# Fitting a minibinder to the loops of a Rieske protein

The chemical problem at this site was how to grip a surface made largely of loops, where small residues and prolines sit among histidines, a tryptophan and charges of both signs. A binder had to cover the nonpolar parts without leaving polar groups stranded.

The target was a Rieske (2Fe-2S) protein from Planctomycetota, possibly a single domain of it, and the binder was an 84-residue helical miniprotein. Every structure and binding effect here came from computational prediction, and none was measured.

Target sequence: MAAVNLIEATAVPTGQAAEVVANGRIFAVFNVDGQFRVIDGICPHAGGPLGKGMLRGNIVTCPWHGWQFNVESGHHCLNQRLCQKTYDSRVENNQVVIDLE

Starting binder: GFSYYESIEIMNELVKSIKSMKDKVKYRLIMDRLMDGKITEDEAIEELYKLRPEFRKVSKKDLREILKNMKKMYNDFMENGFNQ

Modelled complex:
């Protein structure tokens, strides 16, 4: 397990999303009222970019085809069986950090 | 022709065949350049064909239409207030 710095916390203002490519993966990073949420950034629907999506509260809308996910739980809003992997995050030295295997 | 729904579903099936995360990332980077207008549909098709032989199950003509539909949907989404 290794700590990975994804993005500067100040680069993702509240209510905003960012896409991060790191360690051979794409992550989506969201700032929900000062709480950073991190999920797998590749939408299961044709691979769309969740980190480039529109964030309203805890709900991100993918810009390719409008699928919506809760960024805290990772679940698709209409089909709870579809779930993006979530990553516990923390802020250290102005970095949003996760632990990867 | 393909409807927007059919286009998305065909692409989704092709993308499901990509098993490695490394290749899924490569797929996304090709598609990002297409969506940003940095490459044409035909250029994207050639890169997709090289990435995964499975994409050749769809003819160049058909894949061109699919990609045009996806780009149109993306542009429509971005224009309708994505950045508001």
């Amino acid at each position: 397990m290794a700590a990975v710095n994804l993005i500067e916390a100040t680069a993702v203002p509240t209510g905003q999303a960012a896409e991060v490519v790191a360690n051979g993966r794409i992550f989506a990073v969201f700032n929900v009222d000062g709480q950073f949420r991190v999920i797998d950034g590749i939408c299961p629907h044709a691979g769309g970019p969740l980190g480039k999506g529109m964030l309203r509260g805890n709900i991100v809308t993918c810009p390719w085809h409008g699928w919506q996910f809760n960024v805290e739980s990772g679940h698709h809003c209409l089909n709870q069986r579809l779930c993006q992997k979530t990553y516990d995050s923390r802020v250290e030295n102005n970095q949003v950090v996760i632990d990867l295997e | 022709g393909f409807s927007y729904y059919e286009s998305i579903e065909i692409m989704n099936e092709l993308v499901k065949s990509i098993k490695s995360m490394k290749d899924k990332v490569k797929y996304r980077l090709i598609m990002d350049r297409l969506m940003d207008g940095k490459i044409t549909e035909d250029e994207a098709i050639e890169e997709l064909y090289k990435l995964r032989p499975e994409f050749r199950k769809v003819s160049k003509k058909d894949l061109r239409e699919i990609l045009k539909n996806m780009k149109k949907m993306y542009n429509d989404f971005m224009e309708n207030g994505f950045n508001q």

Each edit was made on the best design so far.

## Trial 1: D32E

The D32E variant was predicted to perform far worse than the starting design. In binder helix 2, D32 had formed a salt bridge with target K52 while lying near the like-charged target E19. The variant could not be placed on the target with confidence, so its contacts offered no explanation. Possibly the longer acid sat badly between those charges. D32 stayed.

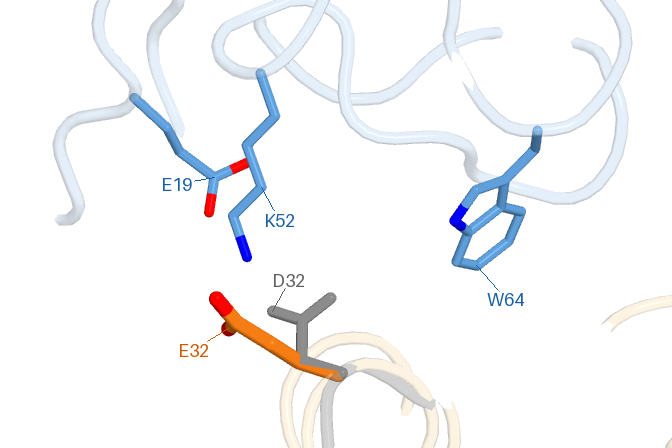
D32E laid onto the earlier design's pose near target E19, K52 and W64, with the old side chain gray, the new one orange and target residues blue. The close-ups each come from a single predicted structure, whose polar contacts are dashed; the text goes by what most predictions agree on, which may be fewer bonds.

## Trial 2: Y27H

Y27H against the best design so far: the predicted advantage went to the existing design. Binder Y27, in helix 2, had hydrogen-bonded to the backbone of target A46 and rested against A46 and W64. Histidine only grazed A46, probably because it lacked tyrosine's reach. A new contact between binder R28 and target G47 did not compensate, and Y27 stayed.

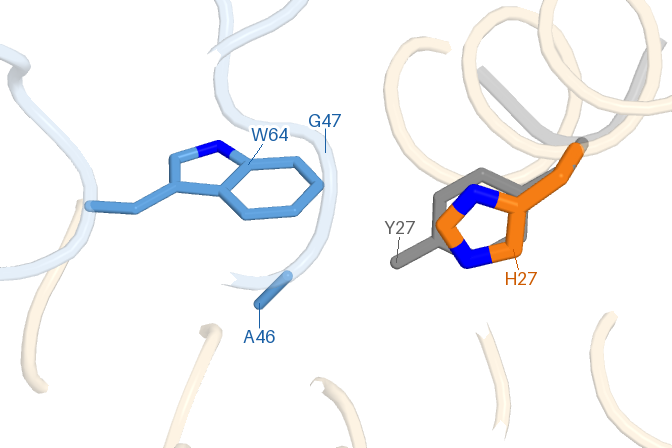
Y27H beside target A46, G47 and W64.

## Trial 3: I8M

With I8M, the binder was predicted to bind more strongly than the best design so far. Both side chains, on helix 1, lay against target H45 and H65, and binder R28 also picked up target G47. The unchanged partners at position 8 explained little, though flexible, unbranched methionine may have fitted the histidine rings better. I8M was carried forward.

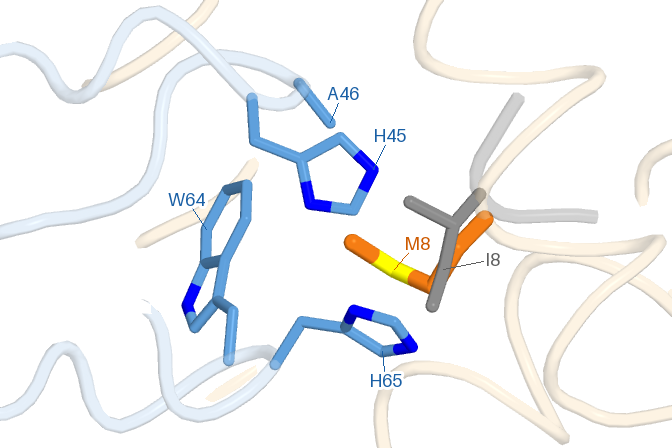
I8M with target H45, A46, W64 and H65.

## Trial 4: F77R

Compared with the best design so far, F77R ranked lower for predicted binding. Binder F77, in helix 5, had leaned on target P63, and arginine touched both P63 and H65. The extra contact brought no benefit, perhaps because a flat ring suited the proline better than a flexible, charged chain in this pose. F77 stayed.

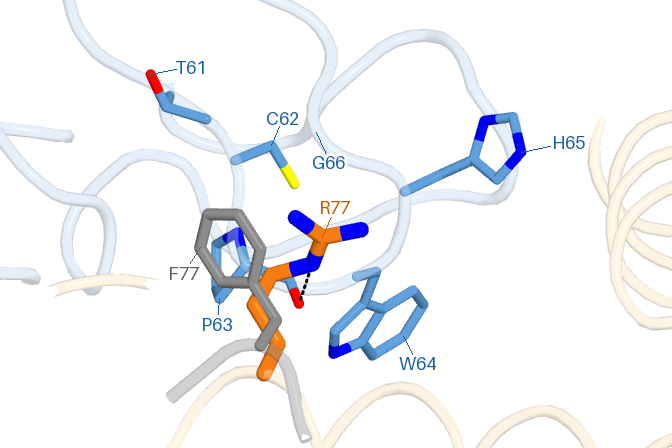
F77R near target T61, P63, W64 and H65.

## Trial 5: N12W

For N12W, the computed verdict was a large loss. Binder N12, in helix 1, had nestled against target H45 and A46 and hydrogen-bonded to the A46 backbone. Tryptophan kept H45 and reached target W67, but gave up A46.

Helix 2 suffered too: binder V25, Y27 and D32 lost their contacts with target R25, W64 and K52, respectively. That suggested the bulky ring had shifted the binder. N12 stayed.

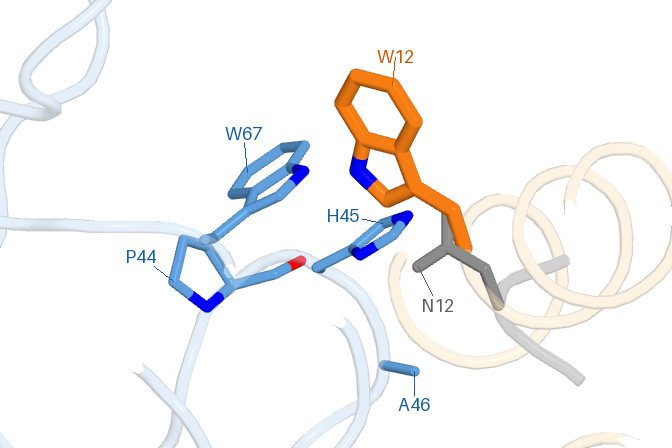
N12W with target P44, H45, A46 and W67.

## Trial 6: Y74L

Introducing Y74L sharply decreased predicted affinity. From helix 5, binder Y74 had covered target P63 and W64, whereas leucine reached only P63. A broad aromatic face could apparently span the neighboring rings in a way that a short aliphatic side chain could not. Y74 stayed.

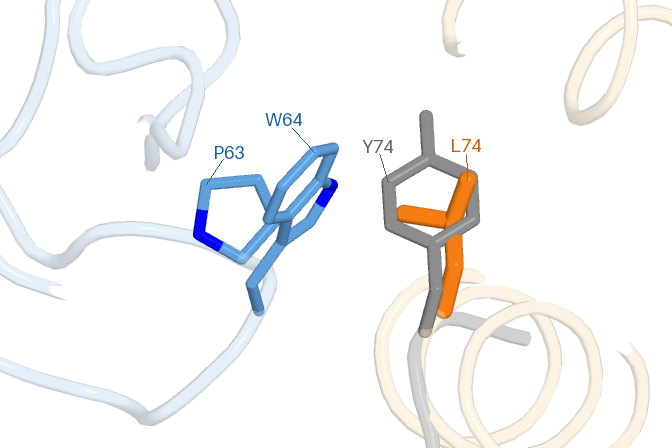
Y74L beside target P63 and W64.

## Trial 7: V15F

The V15F variant performed better in the predictions than the best design so far. Binder V15, in helix 1, had touched only target A46. Phenylalanine kept that contact and extended across I42, P44 and G47. The ring probably buried a largely nonpolar stretch of loop beyond valine's reach. V15F was carried forward alongside I8M.

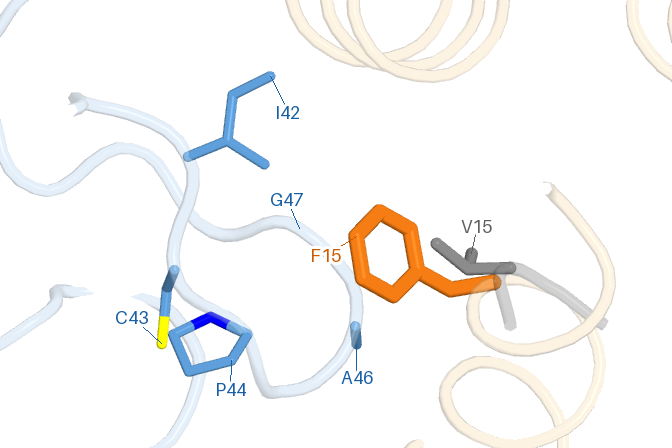
V15F with target I42, P44, A46 and G47.

## Trial 8: D32Q

D32Q against the best design so far was roughly a tie in predicted binding. Glutamine rested against target K52, giving up both the salt bridge and the unfavorable proximity to E19. Binder Y27 gained target G47, while binder R28 lost G47 and W64 and no longer sat near the like-charged K52.

These changes may have cancelled out. Since glutamine is about as long as glutamate, length alone seemed unlikely to explain trial 1. D32 stayed.

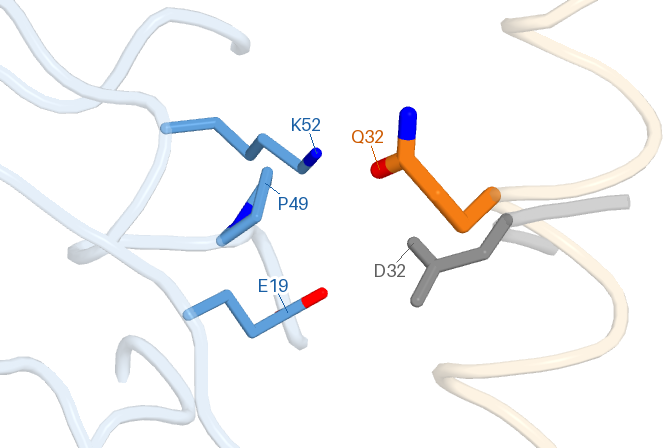
D32Q near target E19, P49 and K52.

## Trial 9: D36Y

With D36Y, the binder was expected to bind more weakly than the best design so far. Binder D36, in helix 2, had only brushed target K52. Tyrosine hydrogen-bonded to it, but binder N12 lost its packing against target A46. The new bond may have been worth less than that packing and a negative charge near the lysine. D36 stayed.

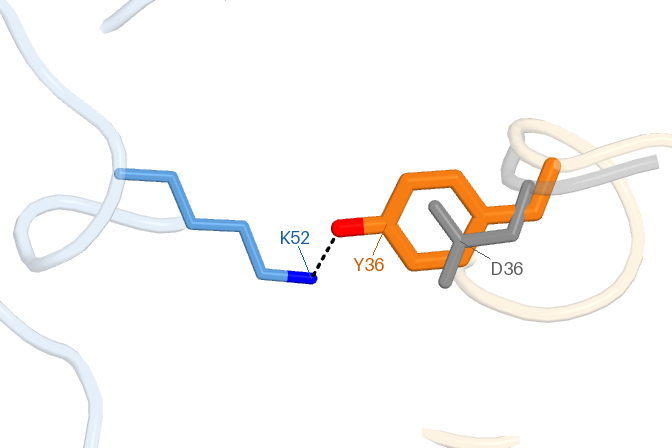
D36Y beside target K52.

## Trial 10: Y5E

Set against the best design so far, Y5E ranked higher for predicted binding. Binder Y5, early in helix 1, had made no consistent contact with the target. Glutamate hydrogen-bonded to target H65. A carboxylate is a good acceptor for a histidine NH, which plausibly accounted for the gain. Y5E was carried forward with I8M and V15F.

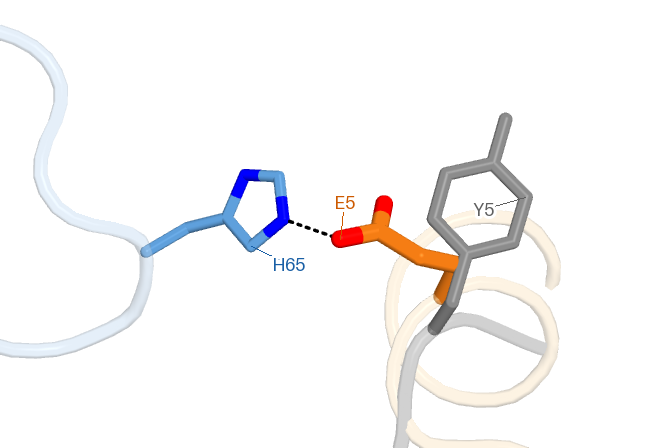
Y5E beside target H65.

## Trial 11: N12D

For N12D, the computed verdict was about neutral. Aspartate preserved the binder's contacts with target H45 and A46, including the hydrogen bond to the A46 backbone. Together with the tryptophan result, this suggested that compact shape and hydrogen bonding mattered more here than charge. N12 stayed.

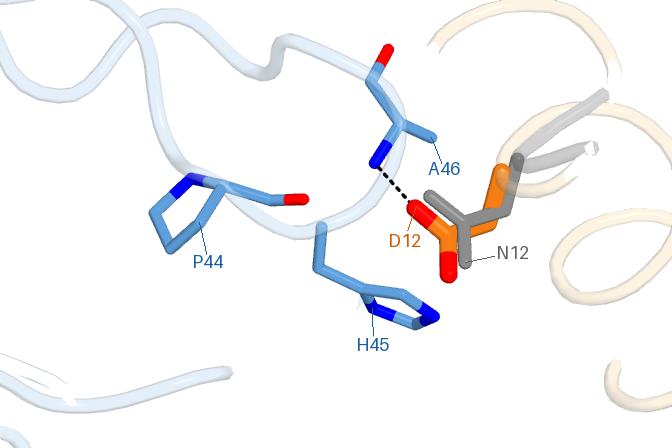
N12D with target P44, H45 and A46.

## Trial 12: F77R

Introducing F77R into the updated binder left predicted affinity about unchanged. Binder F77 now lay against target T61 as well as P63. Arginine lost T61 but kept P63 and hydrogen-bonded to its backbone. That bond, absent in trial 4, may have offset the loss of the ring. The same edit thus fared differently once V15F and Y5E were present. F77 stayed.

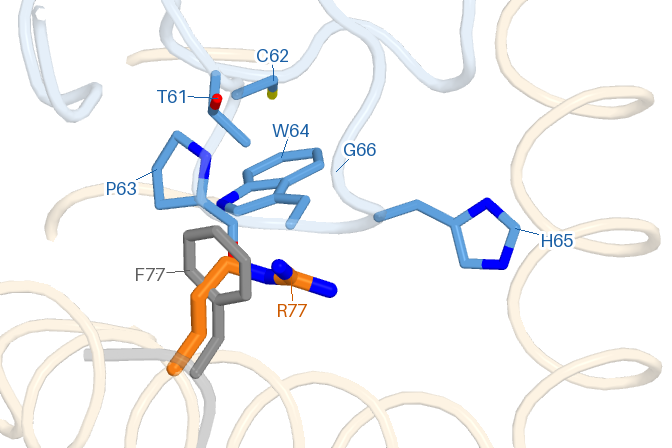
F77R in the updated binder, near target T61, P63, W64 and H65.

## Trial 13: R28T

The R28T variant was predicted to perform far worse than the best design so far. Binder R28, in helix 2, had formed a salt bridge with target E19 and stretched along I26, G47, P49 and W64, despite the nearby positive K52. Threonine kept I26 and hydrogen-bonded to the G47 backbone, but lost the rest.

Elsewhere, binder Y27 gained target G47, binder L29 gained target I26, and binder D36 formed a salt bridge with target K52. Binder N12 and Y74 lost packing against target A46 and W64, respectively. The rearrangement apparently could not replace arginine's combination of length and charge, so R28 stayed.

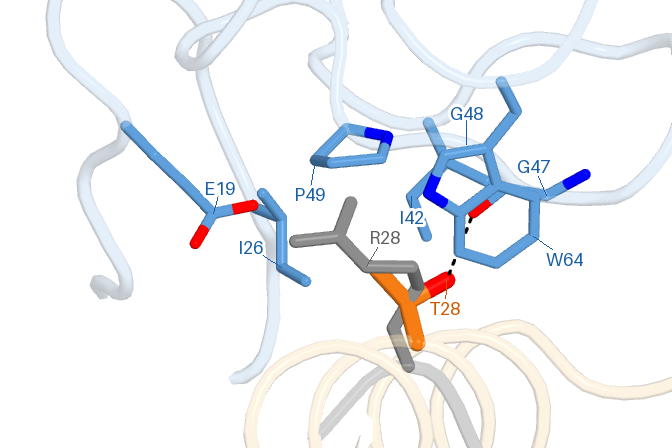
R28T among target E19, I26, G47, P49 and W64.

## Trial 14: Y27S

Y27S against the best design so far: a large predicted advantage to the existing design. Binder Y27 had been touching target A46 and bonding to its backbone, while serine made no lasting target contact. Binder F82 gained target T61, to little avail. As with histidine, reach seemed to be the problem, since a hydroxyl on so short a side chain was no substitute. Y27 stayed.

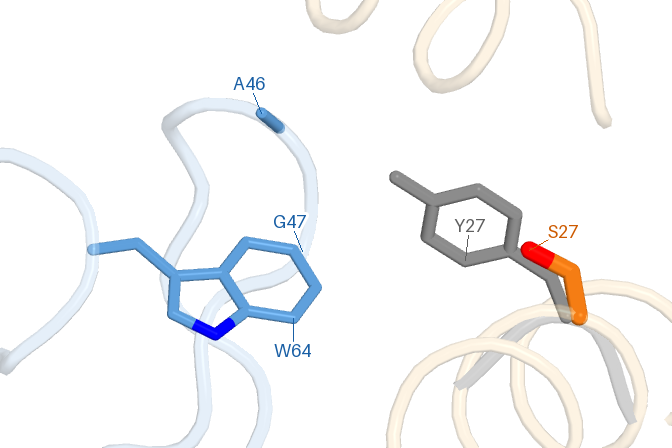
Y27S beside target A46, G47 and W64.

## Trial 15: M78I

With M78I, the binder was predicted to bind about as strongly as the best design so far. Binder M78, in helix 5, had only skimmed target P63, and isoleucine had no persistent contact. This peripheral position probably contributed little with either residue. M78 stayed.

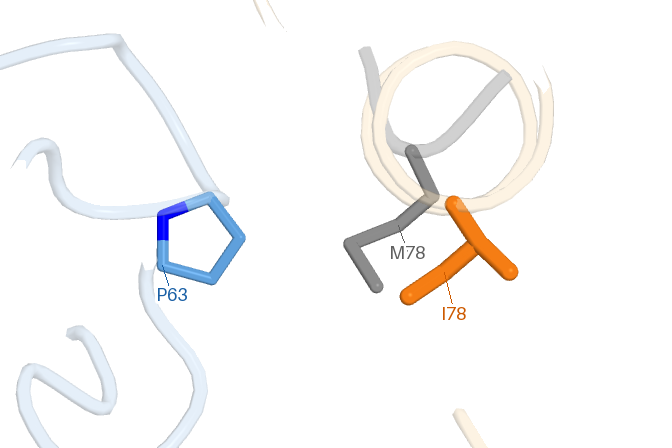
M78I near target P63.

## Trial 16: Y74M

Compared with the best design so far, Y74M ranked lower for predicted binding. Methionine at this binder position kept target W64 but lost P63, the reverse of leucine. Each replacement held only part of what tyrosine had covered, supporting the idea that the ring's breadth mattered. Y74 stayed.

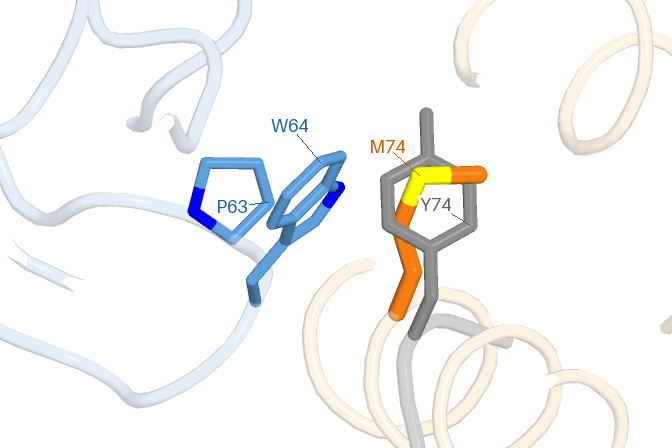
Y74M beside target P63 and W64.

## Trial 17: Y4L

For Y4L, the computed verdict was roughly neutral. Binder Y4, in helix 1, had hydrogen-bonded to the backbone of target W64, and leucine made no regular contact. The bond may have been worth little because water could take its place. Y4 stayed.

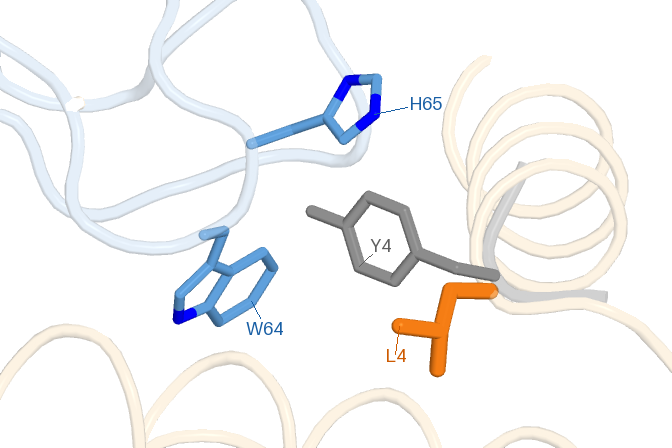
Y4L near target W64 and H65.

## What this target wants from a binder

The overall best design, from trial 10, combined Y5E, I8M and V15F, all in helix 1. It had a confidently modelled interface and ranked far above the start in predicted binding.

Final binder: GFSYEESMEIMNELFKSIKSMKDKVKYRLIMDRLMDGKITEDEAIEELYKLRPEFRKVSKKDLREILKNMKKMYNDFMENGFNQ

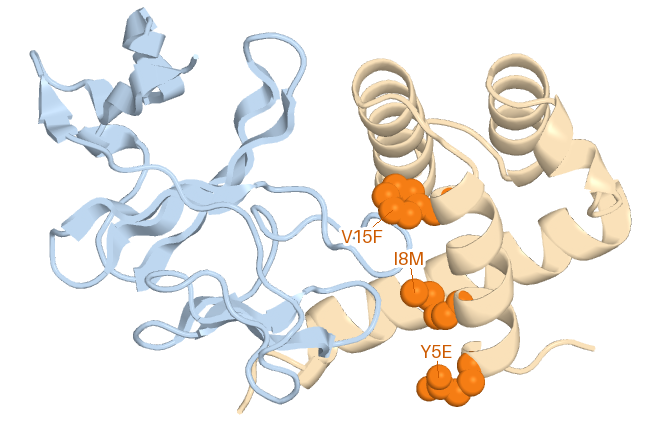
The final complex, with the target pale blue, the binder pale orange and the side chains that differ from the start as orange spheres.

Along binder helix 1, the predictions favored glutamate at 5 to bond with target H65, methionine at 8 against the target histidines, and phenylalanine at 15 over the loop from target I42 to G47. Position 12 suited a compact polar residue, asparagine or aspartate, able to bond to the target A46 backbone.

In helices 2 and 5, they favored tyrosine at 27 to reach that same backbone, arginine at 28 to pair with target E19 and cover the adjacent surface, and tyrosine at 74 to span target P63 and W64. Binder M31, M35 and M70 also touched W64, but were never varied. Positions 4 and 78 tolerated the replacements tried, position 32 accepted aspartate or glutamine, and arginine at 77 at best matched phenylalanine.

The predictions argued against smaller side chains at 27 and 28, aliphatic ones at 74, tryptophan at 12, glutamate at 32 and tyrosine at 36. A new contact was no guarantee of better predicted binding, especially when existing ones were lost along the way.